Engineer: The target is a pyridoxamine 5'-phosphate oxidase N-terminal domain-containing protein from Streptosporangiales.

Target sequence: MASGKRDKIKMSPEEIAAFLDESFKVQVATIGKDGEPHLVTMFYALLEGRIAFTTYRSSQKVLNLRRDPTMTCLVEDGVQYSELRGVALYGTGRIVEDMDELMKVGVVVGSRMAGLPVPKVGEPVDPAFAEGVRQAMSKRVLVVMEPDRIVSWDHAKA

Starting binder: MEKLVRLMTSSKDPKVLKKVKKAAEKLLKKFKKDGFLAEVEKDKSMKNVFYFAMGLVGQSNANKGGLTEEEMYKMIKRLTIGWMKQ

Computed backbone of the complex, before any changes:
């Protein structure tokens, strides 16, 4: 495809931010022990505009990230070619073990997974409920996407 | 039961607490009938996630309303199973 056609369908920074805000699932690629790509789908929240998700600290993706922080993320939607949209983010995954940060993202991710209205990250949690949230997070870490390069497309612009 | 109701609503209104208690009882009856509650009780991690899901869905319904017990049942089960896989 010629470069001029790619520029035509590229999203602006504002369009990327809106697309990431309205989406809820991300494909996460990490580098396995022998260079093998490891790929999973995760529900995510936006933490200060960055893709963030909770996952088990013992999961393969976390083991991979501790060895090599390289991470690629893909968020996409659409069925027919003319409606395809996507954002690919290349960079690193930062592992965060702070329980307060983990709980903030965990409530948002949980709401998306359940199909509930999604609260904003950092909204107050009732103290009686907070202990339940903490227990559900107890074996998890937070992973935050730190992008170096972003590629995007919106075929409706073609 | 009292702990579950406190997870599912922040309200102190006796009328709301009574409604939430009835919903919680009906949800647990459904989960018991379909065998899901027995599955949950086998694993402490799954049990913690189940009560997290009960609380999350319950709080959302208490704040915004509009969820049927069948919808809450499906959401809680979906979240519990999905969370354990991630």

Nothing here is measured: structures and effects on binding alike are a model's predictions. How does the binder fare with F52I/W83F?

Analyst: It scores far below the start. Originally, the binder's F52, on helix 4, rests against target F129, V133 and A136, while W83, on helix 5, lies among target G106, V109, G110, M113, M137 and R140. With both side chains smaller, the binder cannot be placed reliably. Lost hydrophobic packing is plausible, but either mutation could be responsible.

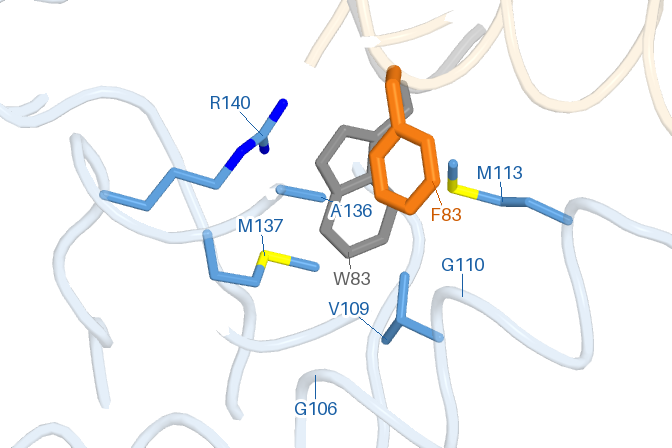
W83F within F52I/W83F, near target M113, M137 and R140, with the old side chain gray, the new one orange and target residues blue. The close-ups each come from a single predicted structure, whose polar contacts are dashed; only those that persist from model to model count as bonds in the text.

Engineer: What about W83F alone?

Analyst: It outperforms the start in silico and becomes the template, the design that further mutations build on. Phenylalanine keeps the packing with target M113, M137 and R140, and its backbone still hydrogen-bonds to R140. Binder M84 and Q86 gain hydrogen bonds to target Y56 and F43 respectively, while binder R78 loses its bond to target A114. The smaller ring may let the binder's tail settle better. This also implicates F52I in the previous loss.

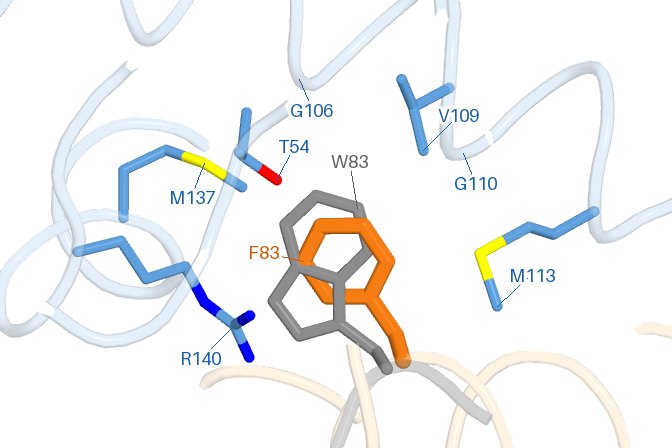
W83F among target G110, M113, M137 and R140.

Engineer: What does V49K/Q86L do to that template?

Analyst: Predicted binding is far weaker, with no dependable pose. The binder's terminal Q86 lies against target M42 and hydrogen-bonds to the backbone of F43 and T54, which a leucine side chain cannot do. Binder V49 only grazes target A136 and R140, but lysine there might be repelled by the arginine. The effects cannot be separated.

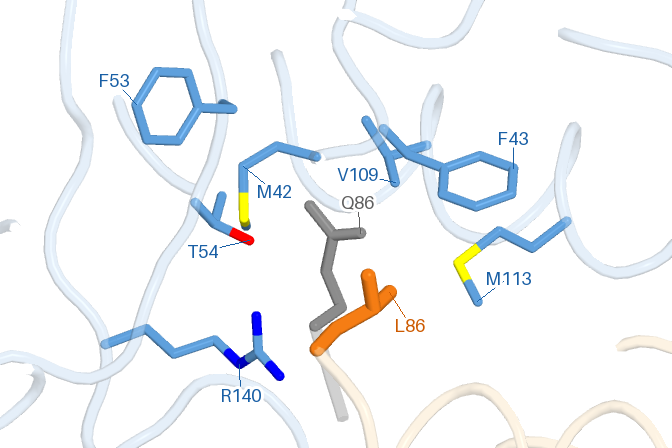
Q86L beside target M42, F43 and T54.

Engineer: And F52M/L67V?

Analyst: It is far inferior by the score. The template's F52 touches target G110, F129, V133, A136 and M137. Methionine loses G110 and F129, suggesting that a flexible chain fills this space less well than a flat ring. In a binder loop, L67V gives up a faint contact with target L116, and binder Q86 also loses its bond to target T54.

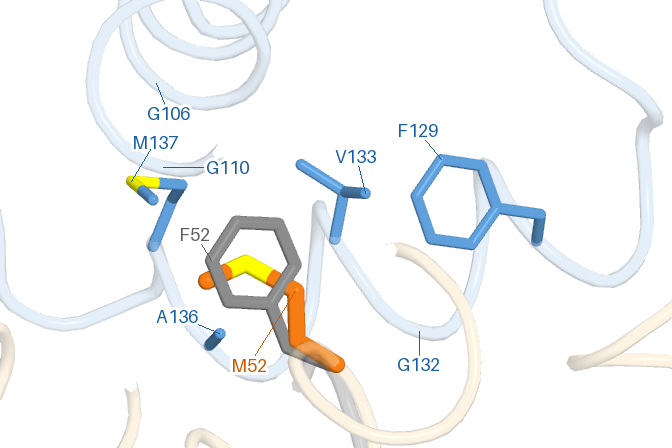
F52M among target G110, F129, V133 and A136.

Engineer: How does F52N/Q86M compare?

Analyst: It underperforms heavily in silico, and its placement is uncertain. Asparagine brings a small polar amide to the nonpolar patch around target F129 and V133, while methionine removes the amide that bonds to the target backbone. Either could be costly.

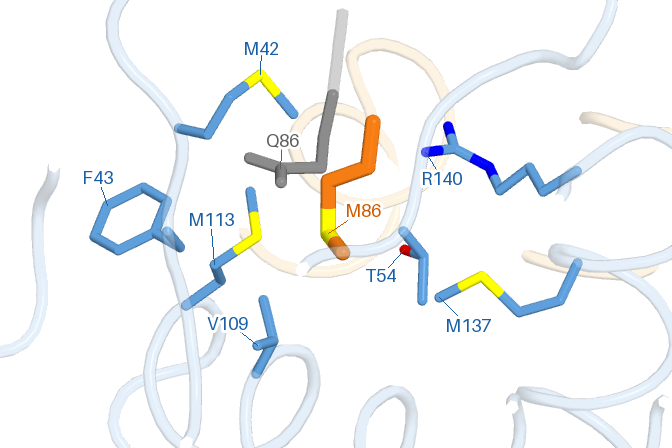
Q86M near target M42, F43, T54 and M113.

Engineer: What happens with F52W/M75S?

Analyst: The pair is expected to hurt greatly. Tryptophan retains phenylalanine's neighbors and also reaches target G106 and G132. On helix 5, serine gives up methionine's packing against target L116 and only skims A114. Binder Q86 loses its bonds to target F43 and T54. Crowding at 52 or lost packing at 75 might explain the result.

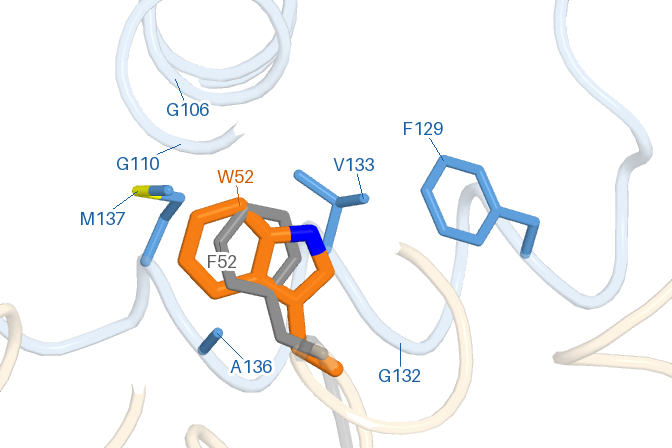
F52W within F52W/M75S, beside target G106, F129 and G132.

Engineer: And F52W by itself?

Analyst: It too scores far below the template, so the loss does not require M75S. Tryptophan makes the same extra contacts, and binder R78 regains its bond to target A114, but binder Q86 lets go of target T54. My inference is that the larger ring shifts the binder's seating. Touching more of the target need not mean fitting it better.

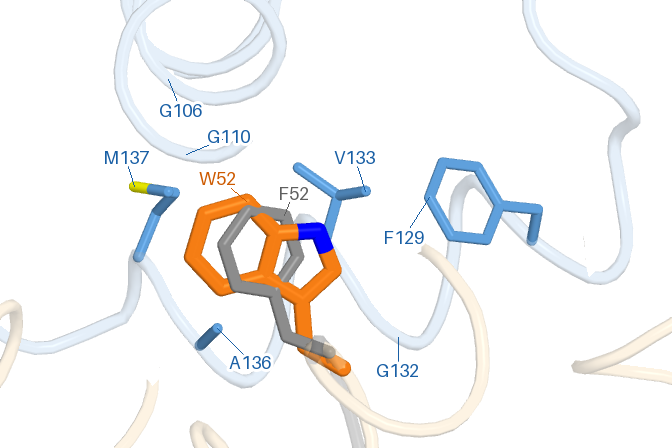
F52W among target G106, G110, G132 and V133.

Engineer: What is the prediction for L56W/Q86W?

Analyst: Much weaker predicted binding, without a trustworthy arrangement of the complex. The binder's L56, on helix 4, fits against target G110, L116 and F129. Tryptophan may be too bulky there, and at 86 it cannot reproduce glutamine's hydrogen bonding. Neither explanation is isolated.

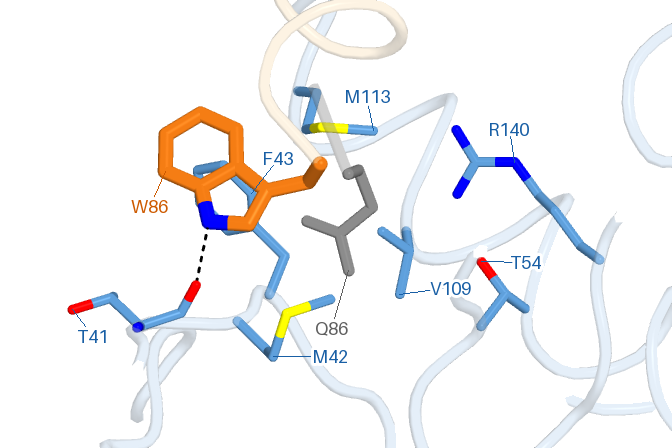
Q86W near target M42, F43 and T54.

Engineer: How about R6Y/L7Y, on helix 1?

Analyst: That variant is markedly inferior by the score. The original side chains only brush the target around A128 and F129. The tyrosines sit more firmly, Y6 on target A128 and Y7 on target G132, but binder S45, M84 and Q86 lose hydrogen bonds to target K139, Y56 and T54 respectively. Bulk at this edge may tilt the binder away from those partners.

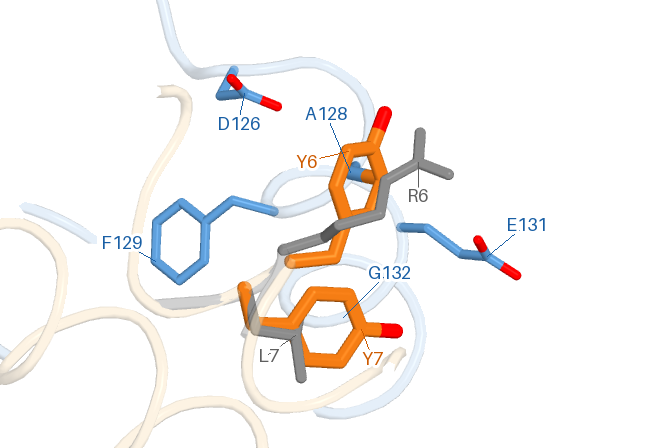
R6Y/L7Y beside target D126, A128, F129 and G132.

Engineer: What does Q86R do?

Analyst: It is expected to hurt severely, and no reliable binding mode emerges. This single mutation shows how sensitive the terminal position is. Arginine can donate hydrogen bonds, but it may be too long to meet target F43 and T54 as glutamine does, and its charge may be unwelcome near target R140.

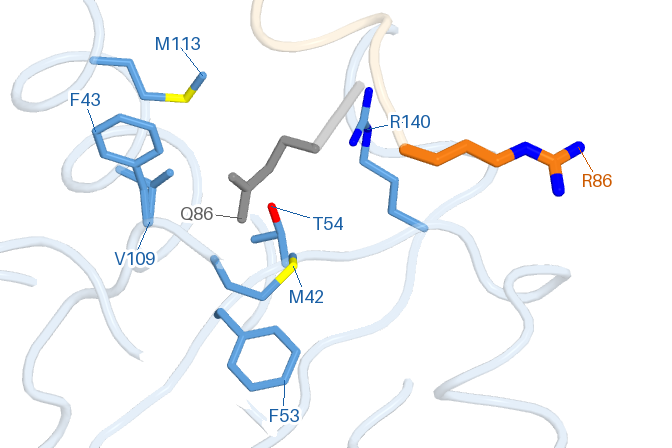
Q86R laid onto the template's pose, near target F43, T54 and R140.

Engineer: And F83W/Q86L?

Analyst: It falls far below the template in score and has no well-defined pose. Restoring tryptophan beside target M113 and M137 undoes the earlier gain, leaving the starting sequence with only Q86L. Since the start does have a defined pose, leucine looks harmful in its own right, perhaps because it is branched and offers no side-chain hydrogen bonds.

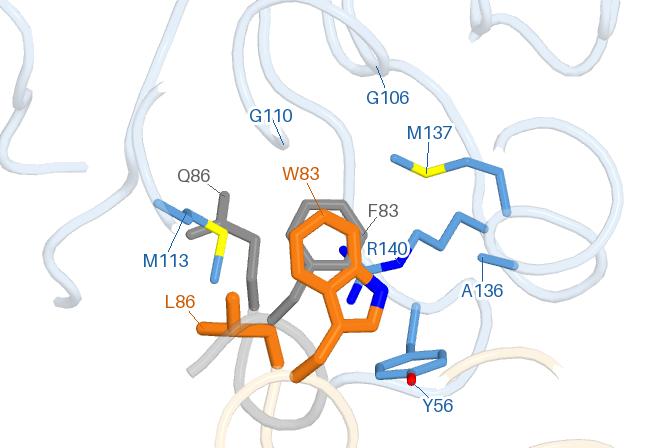
F83W/Q86L, with target Y56, M113, M137 and R140.

Engineer: How does Q86K fare?

Analyst: Predicted binding is again far weaker, and the binder's position is unresolved. Lysine replaces the neutral amide that bonds to target F43 and T54 with a charged amine. Together with Q86R, this suggests that the site tolerates long, positive side chains poorly.

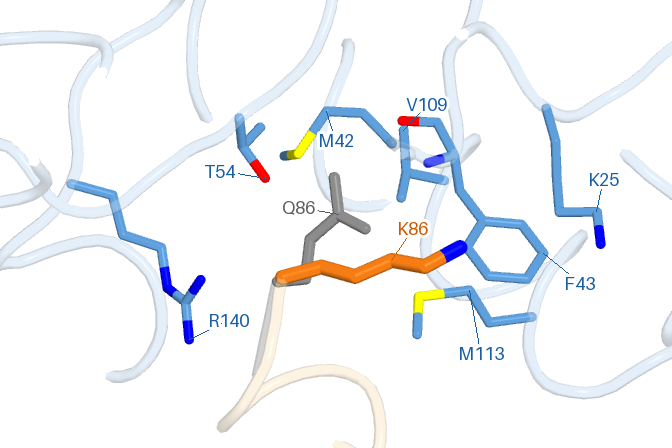
Q86K laid onto the template's pose, near target K25, F43, T54 and R140.

Engineer: What about F83V?

Analyst: It underperforms by a wide margin in silico, leaving no credible pose to inspect. Valine is probably too short to span target M113, M137 and R140, and its branching suits a helix less well. Phenylalanine thus ranks above both a larger and a smaller residue here.

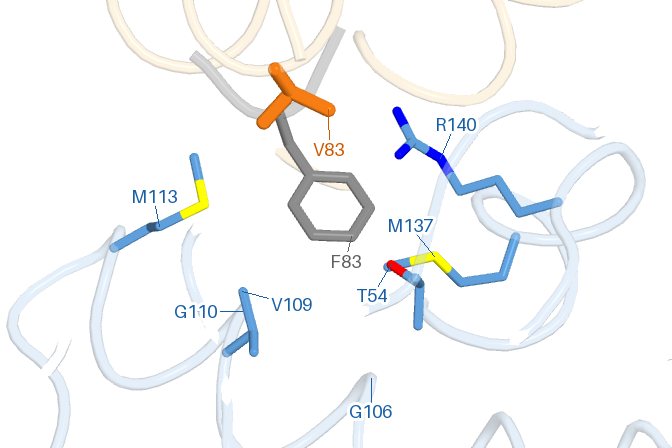
F83V among target G110, M113, M137 and R140.

Engineer: What comes of L7M/S45D?

Analyst: Predicted binding is stronger, and both mutations join W83F in the template. On helix 4, serine's hydrogen bond to target K139 gives way to an aspartate that bonds to target Y56 and lies against Y56 and K139. Its negative charge may complement the lysine. Binder M84 loses its own bond to Y56, while M7 grazes target A128, F129 and G132 just as leucine does. The contacts point toward S45D, but no variant isolates it.

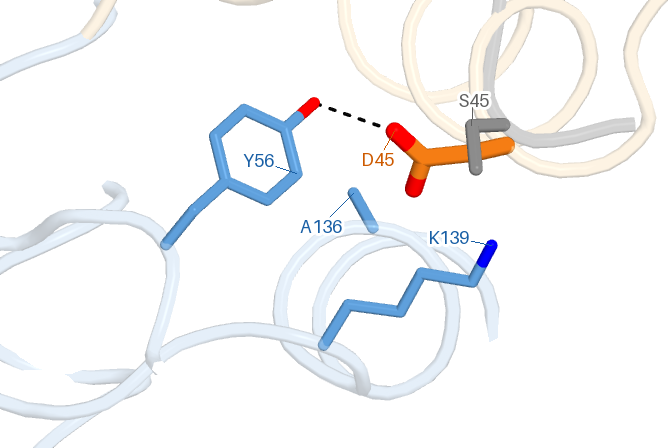
S45D beside target Y56, A136 and K139.

Engineer: And N48D/F83W on this template?

Analyst: It is inferior by the score. Binder position 48, on helix 4, touches target Q135 with either side chain. Tryptophan at 83 again reaches target G106, V109 and G110, while binder Q86 loses its bond to target T54. That fits the earlier preference for phenylalanine, though the new charge at 48 may contribute.

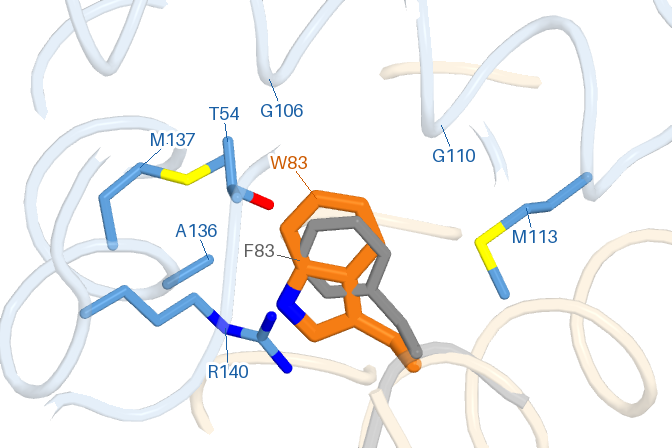
F83W near target T54, G106, G110 and M113.

Engineer: How does F52R/Q86V do?

Analyst: It scores far below the template and cannot be positioned with confidence. Arginine would bring a charge into the hydrophobic patch at target F129 and V133, and valine lacks both glutamine's reach and its amide. Either or both may account for the loss.

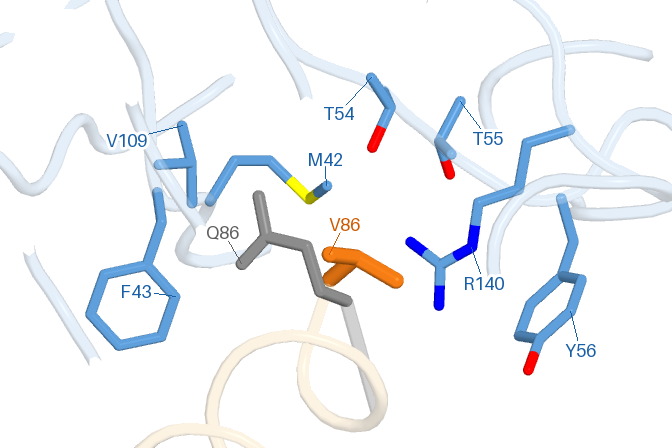
Q86V beside target M42, F43, T54 and T55.

Engineer: What about Q86M alone?

Analyst: It scores about level with the template, which keeps Q86. Methionine loses the side-chain bonds to target F43 and T54 but nestles against M42, F43 and M113. Its backbone keeps a bond to target T55 and adds one to the backbone of Y56. An unbranched, neutral chain can apparently compensate, so glutamine's bonds are not indispensable. This casts suspicion on F52N in F52N/Q86M, although the template differs.

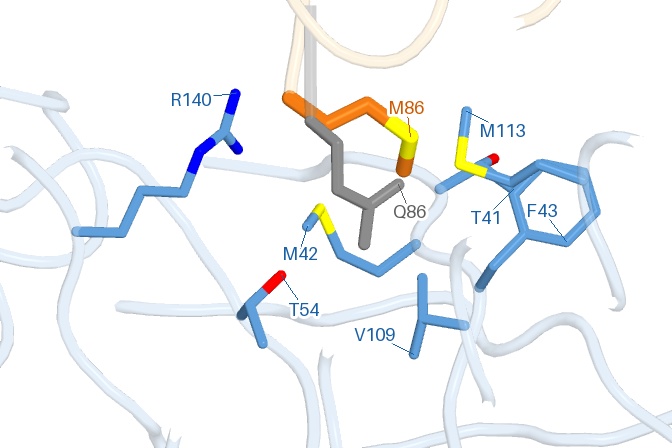
Q86M among target M42, F43, T54 and M113.

Engineer: What does M75I/G82D do?

Analyst: It outperforms the template in silico, and both helix 5 mutations are kept. Position 75 shifts its packing from target L116 to A114, while aspartate at 82, like glycine, only brushes target M113. Elsewhere, binder M7 settles on target F129, binder F83 reaches target G110, and binder N48 bonds to the backbone of target Q135. Binder F52 and Q86 lose their links to target M137 and T55 respectively. Replacing glycine may steady the helix, but the contacts do not single out a cause.

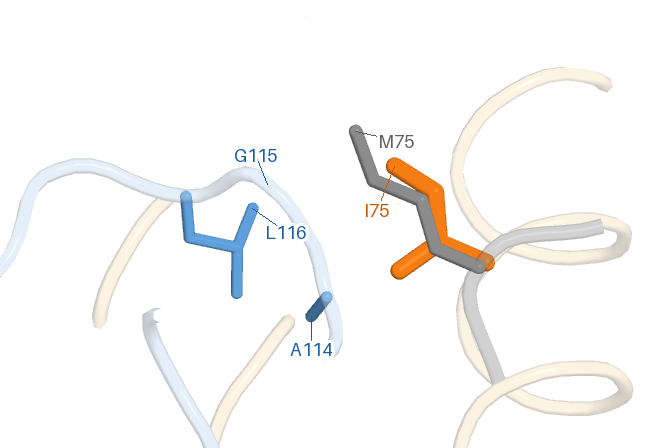
M75I beside target A114, G115 and L116.

Engineer: Which design ranks highest overall?

Analyst: The one carrying L7M/S45D/M75I/G82D/W83F. It scores far above the start, and its interface is predicted with confidence.

Its sequence: MEKLVRMMTSSKDPKVLKKVKKAAEKLLKKFKKDGFLAEVEKDKDMKNVFYFAMGLVGQSNANKGGLTEEEMYKIIKRLTIDFMKQ

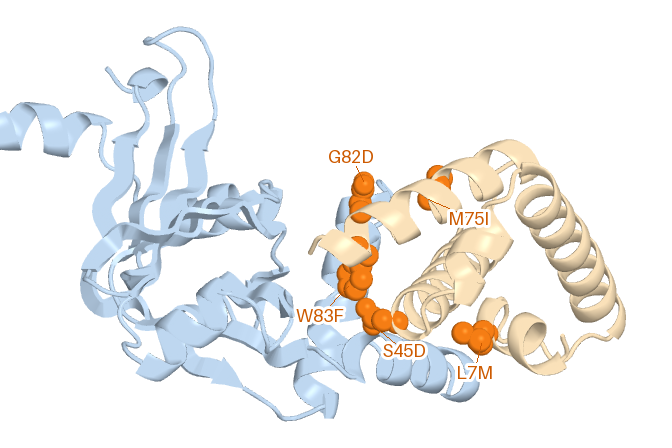
The whole final complex, with the target pale blue, the binder pale orange and side chains that differ from the start as orange spheres.

Engineer: What does this target want from a binder?

Analyst: The predictions favor a closely sized hydrophobic core, with phenylalanine at binder position 52 against target G110, F129, V133 and A136, and another at 83 against target M113, M137 and R140. Binder L56, I75 and L79 extend that surface over target G110, A114 and L116. At 86, they favor a neutral, unbranched side chain beside target M42 and F43, with glutamine and methionine about equal. Aspartate at 45, facing target Y56 and K139, is favored together with binder M7, as is I75 with D82, though the evidence covers only the pairs.

The predictions argue against tryptophan or isoleucine at 52, valine or tryptophan at 83, and positive charge or leucine at 86. They also disfavor paired tyrosines at 6 and 7. Added bulk deserves caution, since in these models it repeatedly gains local contact while hydrogen bonds disappear elsewhere.